Client: The target is a deoxyribodipyrimidine photo-lyase-related protein from Enterobacter, possibly just one domain of it.

Target sequence: MTELRLILGDQLNPHHSWFDACNPNVIYVMLELRAETAYVLHHAQKVIAIFAAMRAFASALKEKGHRVRYVRLSDGSNRGALEDNLNALVAHYGADRVIWQEPDEWRLDTQLQAWANAASVETACVSSEHFFTHP

Starting nanobody: QVQLQESGGGLVQAGGSLRLSCAASGSISNIYHATWYRQAPGKQREWVATMKRDGRISYASSVEGRFTLSRDNAKNTVYLQMNSLKPEDTAVYYCDLEGQYNEYWGQGTQVTVSS

A model of the two together, with the target as the first chain:
């Protein structure tokens, strides 16, 4: 059984319960999407900082032994759209399930719910645990 | 930039052996996971074997004892030795390399096992 877990750019919480232990059946997915860059023309430094933070988070997860698939904006495999990338990764890994944490943004929440309604694989949404982080 | 080429596939009789190669254009010494997948026509892609950075290897139960995963860092190559092949092993085999900052996968190599 292979499970994909999507990590969104505002969900870089190393204390989330997902990361308590390595699971060989889980592959974390992180995507740099063009839609996030297109609406923030005056905030190029913010977009660069977000992608840099995402890349550092992915590297830290890999150092701890987690399986991570990171798709950069410039990667030839990047299909551009969230849904197209998820469909391609489900096919590539032969995934049985896709899980994501509750998005803070309604646009992403709507997009993921619509994708899930059309998906041929099991889907689930779990807590982002924003309120559970401790020093 | 690392590019991958799988090779070593072909037609073989049941009970035979093949050695698949996954050759990288760059160093594989910092690869965190080296993984083989396979996909038969009309079927979901399935995991076959993974080698971790520290050399530990896991196999799918369907291939354990018959397949051996190895690497040669001097040649930048990961190998899948497939023994005691069965018709059920017929598939396209894909190599997937996960590095610290980059992930790569190849186009696949066909393995056909005749009865």

Where does the nanobody sit?

Consultant: The target's site spans a helix bearing K62 and E63, the stretch from R67 to R72, and another helix bearing H92 and Y93. Numbering is sequential along each chain, with no antibody scheme. All structures and outcomes here are computed predictions, untested by experiment.

Client: Each candidate faces the incumbent, the best design so far. True or false: Q100K with E103D, in CDR3, weakens binding.

Consultant: False; predicted binding barely shifts, and the start remains the incumbent. Binder K100 loses glutamine's hydrogen bonds to target K62 and E63. The shorter D103 keeps the salt bridges to target K62 and R69 and hydrogen-bonds to the Y70 backbone. The mutations may be individually neutral or may cancel.

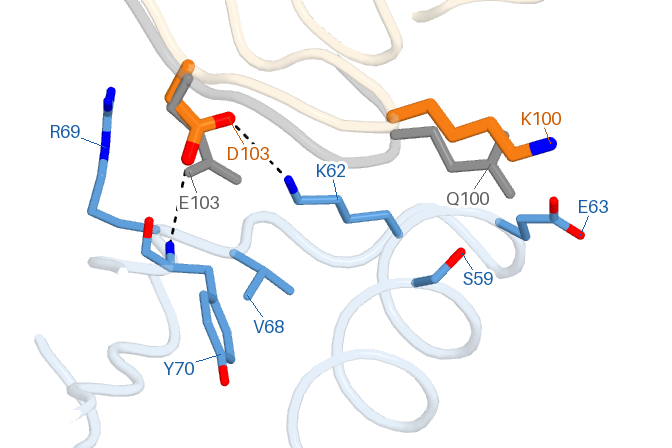
Q100K and E103D near target K62, E63, R69 and Y70, with old side chains gray, new ones orange and target residues blue. Here and below, any dashes link polar atoms that lie close in one sampled model; the text follows the consensus of the predictions, so the two can differ.

Client: Does N102G, also in CDR3, raise, lower or preserve binding?

Consultant: It is predicted to preserve it, and the incumbent stays. Glycine gives up asparagine's hydrogen bond to target R72, while binder E103 gains a backbone hydrogen bond to target R69, perhaps in compensation.

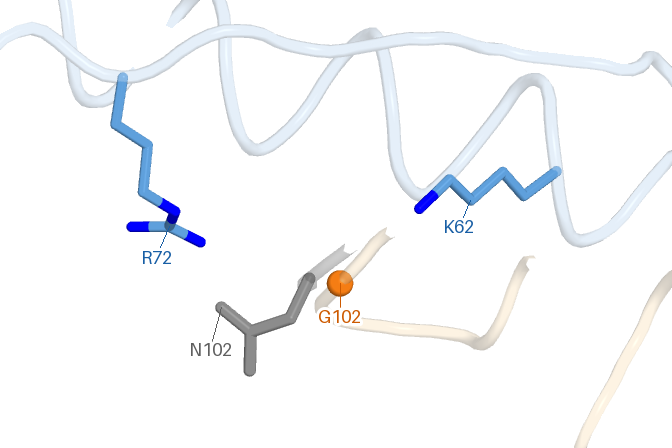
N102G with target K62 and R72.

Client: What is the expected outcome of T35S in CDR1?

Consultant: Improved binding is expected, so this becomes the incumbent. Serine keeps threonine's hydroxyl and drops its methyl group. Both only graze target R67, so the contacts don't explain the gain.

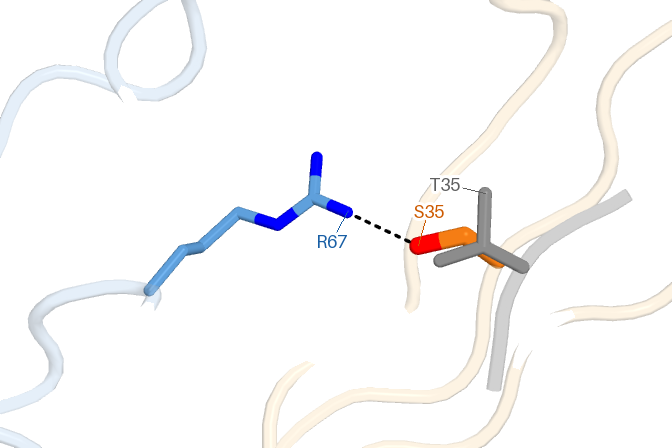
T35S beside target R67.

Client: Pick the word for binding with E98V in CDR3: stronger or weaker?

Consultant: Weaker by far, in the prediction. Binder E98 lies against target K62, R67 and V68 and hydrogen-bonds to the V68 backbone. With valine, the nanobody cannot be placed reliably. A short, nonpolar side chain presumably cannot replace an acid between these basic residues.

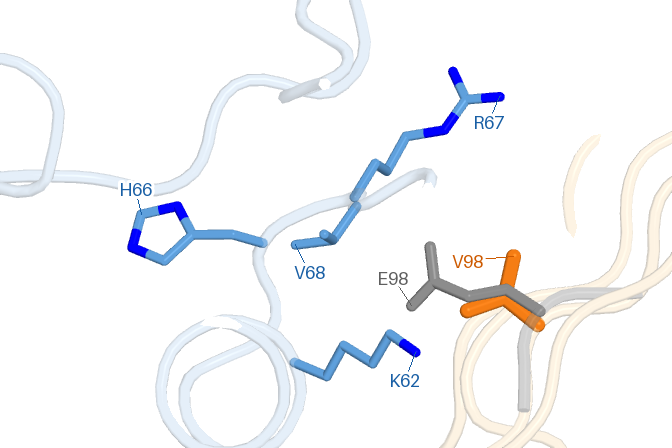
E98V among target K62, H66, R67 and V68.

Client: Would Y32W in CDR1 compromise the binder's hold?

Consultant: Yes, the modelled hold loosens, so tyrosine stays. Both rings rest against target K62 and E63, but tryptophan loses the hydrogen bond to E63. That loss may outweigh a new contact between binder W105 and target Y93.

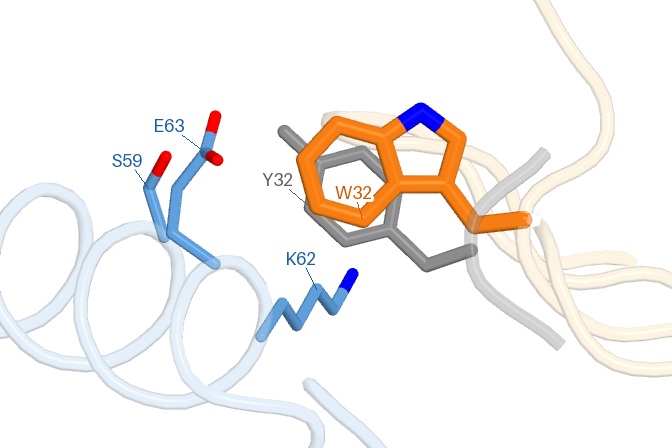
Y32W near target S59, K62 and E63.

Client: True or false: Y101W in CDR3 makes a weaker binder.

Consultant: False; predicted binding becomes much stronger, and W101 joins S35 in the incumbent. Tyrosine leans on target R55, whereas tryptophan also reaches Y70 and R72. Its broad ring plausibly suits an aromatic neighbour and the flat charged groups of two arginines. Elsewhere, binder S58 meets target P24, and binder E98 gains a salt bridge to target K62.

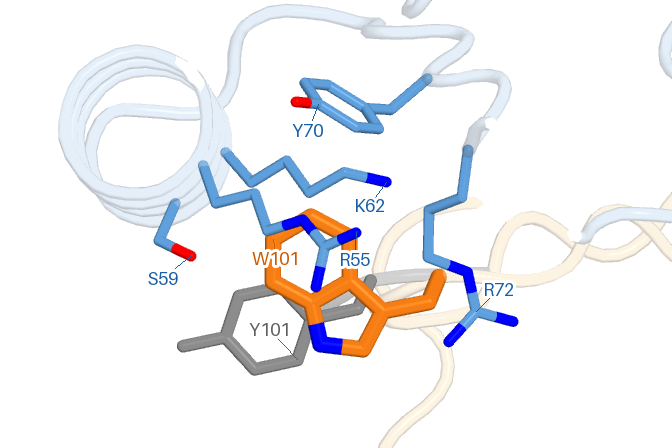
Y101W with target R55, Y70 and R72.

Client: Does N30G in CDR1, with K52N in CDR2, raise, lower or preserve binding?

Consultant: It raises predicted binding, and both mutations carry forward. Position 30 has no lasting target contact either way. Binder K52 brushes target C22 and G65, N52 makes no stable contact, and binder Q100 loses its backbone hydrogen bond to target K62. None of this explains the gain. Less positive charge near a basic site, or glycine's flexibility, might help, but neither mutation is tried alone.

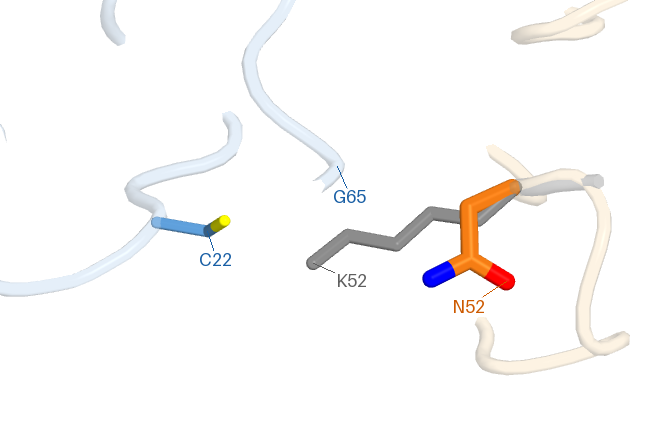
K52N near target C22 and G65.

Client: What should we expect from W101Y on this incumbent?

Consultant: Diminished binding is predicted, so W101 stays. Tyrosine still touches target R55 and hydrogen-bonds to S59, but no longer covers Y70 and R72. The binder also loses the bonds from its D96 to target H92 and its E98 to target K62. The larger ring again seems the better fit.

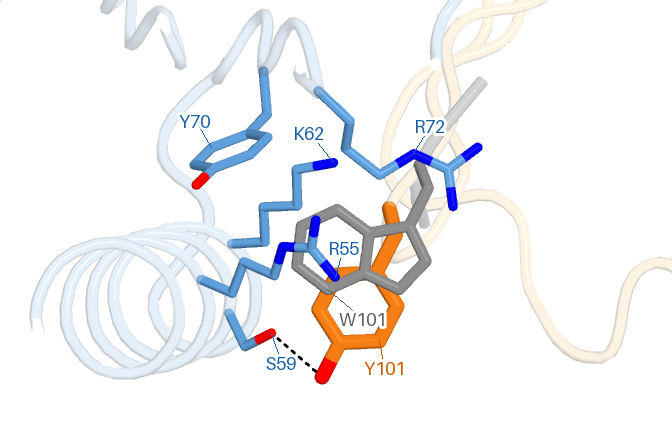
W101Y with target R55, S59, Y70 and R72.

Client: Stronger or weaker with H33E in CDR1?

Consultant: Neither; computed binding is about equal, and H33 stays. Histidine lies against target R67 and hydrogen-bonds to the G65 backbone. Glutamate keeps that packing and trades the hydrogen bond for a salt bridge to R67. Other contacts come and go, so the exchanges may balance.

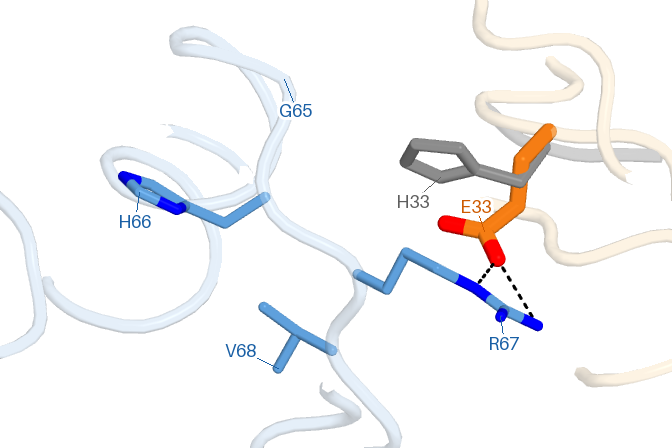
H33E beside target G65, H66 and R67.

Client: Would W101Y together with E103D compromise the hold?

Consultant: Yes, a weaker hold is predicted, and neither is kept. Position 101 exchanges its packing against target R55, Y70 and R72 for a backbone hydrogen bond to R72. Position 103 loses a hydrogen bond to target Y93 but gains salt bridges to K62 and R69. Since W101Y alone also ranks lower, it could account for the decline.

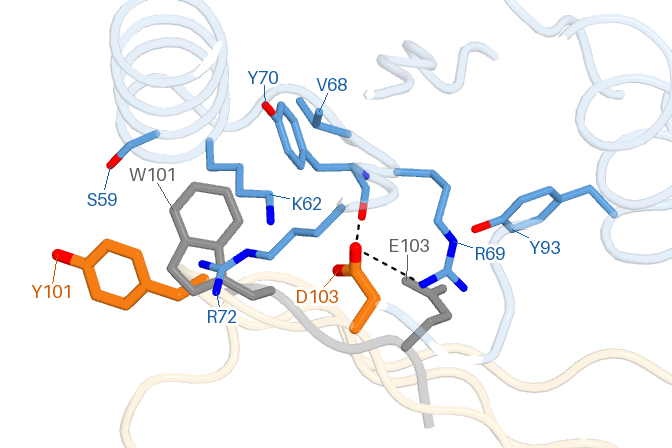
W101Y and E103D with target K62, R69, Y70, R72 and Y93.

Client: True or false: S35E in CDR1 weakens binding.

Consultant: True; predicted binding is far weaker. In this incumbent, S35 hydrogen-bonds to target R67, while glutamate yields no dependable model of the complex. An acid near arginine sounds attractive, but serine also outranks threonine here, which suggests that space is tight.

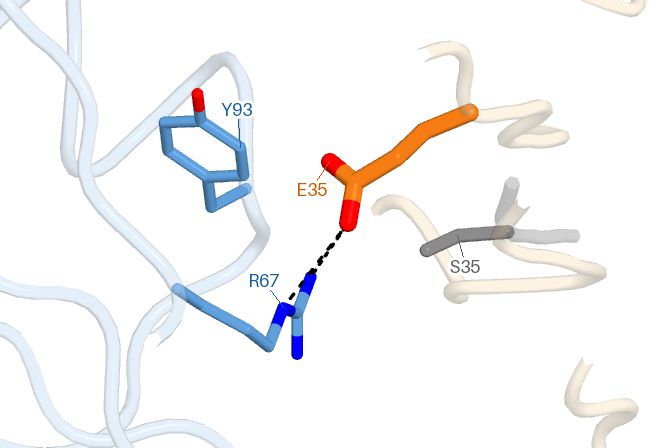
S35E near target R67 and Y93.

Client: Does R53K in CDR2, with E103L in CDR3, raise, lower or preserve binding?

Consultant: It lowers predicted binding sharply, so the incumbent stands. Binder R53 forms a salt bridge with target E63, which the shorter lysine scarcely reaches. Leucine still lies against target R69 but cannot make glutamate's hydrogen bond to Y93. Either loss could matter, and this candidate cannot separate them.

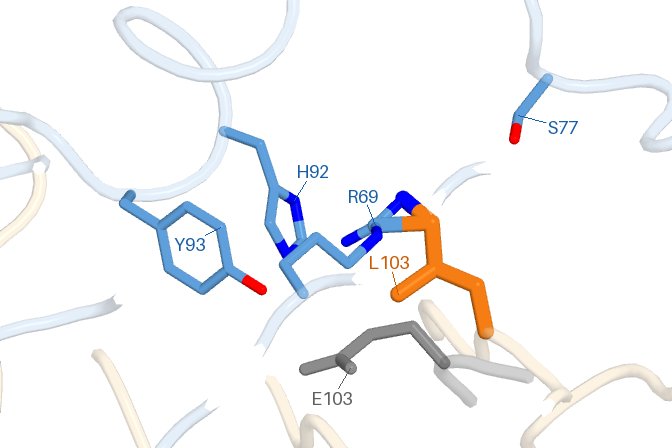
E103L with target R69, H92 and Y93.

Client: What is the expected outcome of D96Q in the binder's CDR3?

Consultant: Essentially unchanged binding is expected, so it isn't adopted. Aspartate's hydrogen bond to target H92 goes, and glutamine only skims target R67 and Y93. Binder S35 loses its bond to target R67, while binder E98 moves its salt bridge from target K62 to R67. The interface appears able to absorb this rearrangement.

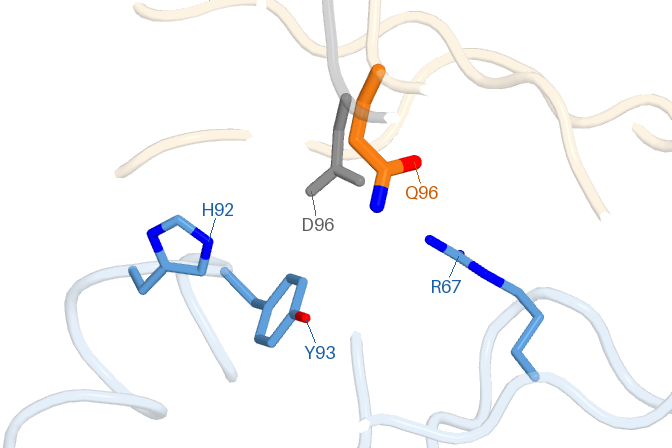
Binder D96Q near target R67, H92 and Y93.

Client: Which describes binding with H33V, stronger or weaker?

Consultant: Much weaker, as modelled. Valine still touches target R67 but loses the hydrogen bond to the G65 backbone, and neighbouring binder Y32 loses its contacts with target K62 and E63. Glutamate also lacks the G65 bond and is tolerated, so the likelier cause is that branched, nonpolar valine disturbs the loop.

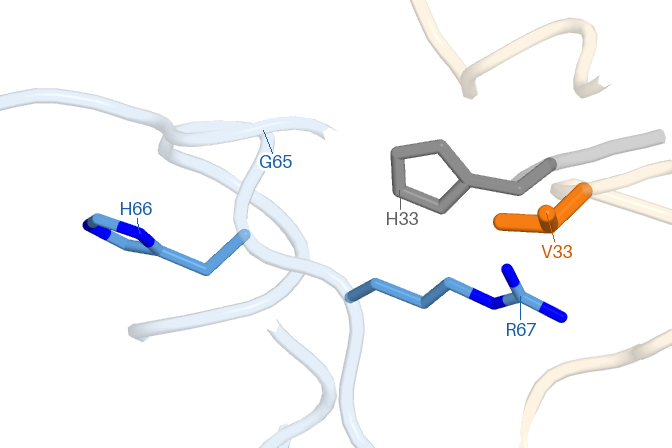
H33V beside target G65, H66 and R67.

Client: Would I31N in CDR1, with E103D, compromise the hold?

Consultant: Yes, severely, according to the prediction. Neither residue at position 31 keeps contact with the target, and D103 stays against target R69 without the Y93 hydrogen bond. Binder Y32 again leaves target K62 and E63, and binder R53 approaches the like-charged target K62. E103D appears in a neutral candidate earlier, so I31 may support CDR1, but neither mutation is isolated.

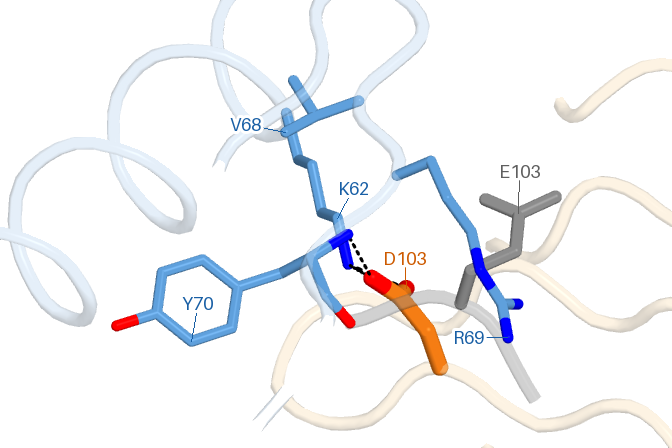
E103D with target K62, R69 and Y70, the old binder laid onto the new pose.

Client: Which design is best overall?

Consultant: The one carrying N30G, T35S, K52N and Y101W, which is predicted to bind far better than the start.

Its sequence: QVQLQESGGGLVQAGGSLRLSCAASGSISGIYHASWYRQAPGKQREWVATMNRDGRISYASSVEGRFTLSRDNAKNTVYLQMNSLKPEDTAVYYCDLEGQWNEYWGQGTQVTVSS

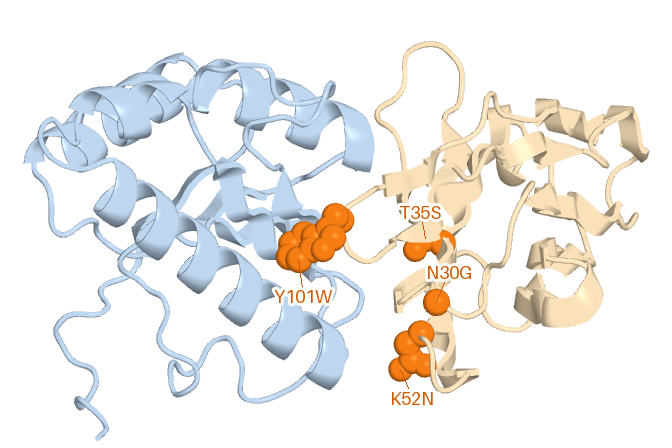
The final complex, target pale blue and binder pale orange, with side chains that differ from the start as orange spheres.

Client: What does this target want from a binder?

Consultant: The predictions favor tryptophan at binder position 101, spanning target R55, Y70 and R72, and glutamate at 98, between target K62 and R67. In CDR1 they favor tyrosine at 32, bonded to target E63, a polar histidine or glutamate at 33, and a small serine at 35. Binder G30 and N52 are favored as a pair. Keeping binder I31, R53 and an acid at 103 looks prudent, though that evidence comes from paired mutations. Framework Y37, Q44, R45 and W105 contact the target around H92 to A95, but are never varied.

Binder positions 96, 100 and 102 appear to tolerate the changes tried. The predictions disfavor valine at 33 or 98, glutamate at 35 and tryptophan at 32, so added bulk or negative charge seems useful on this basic surface only where it fits.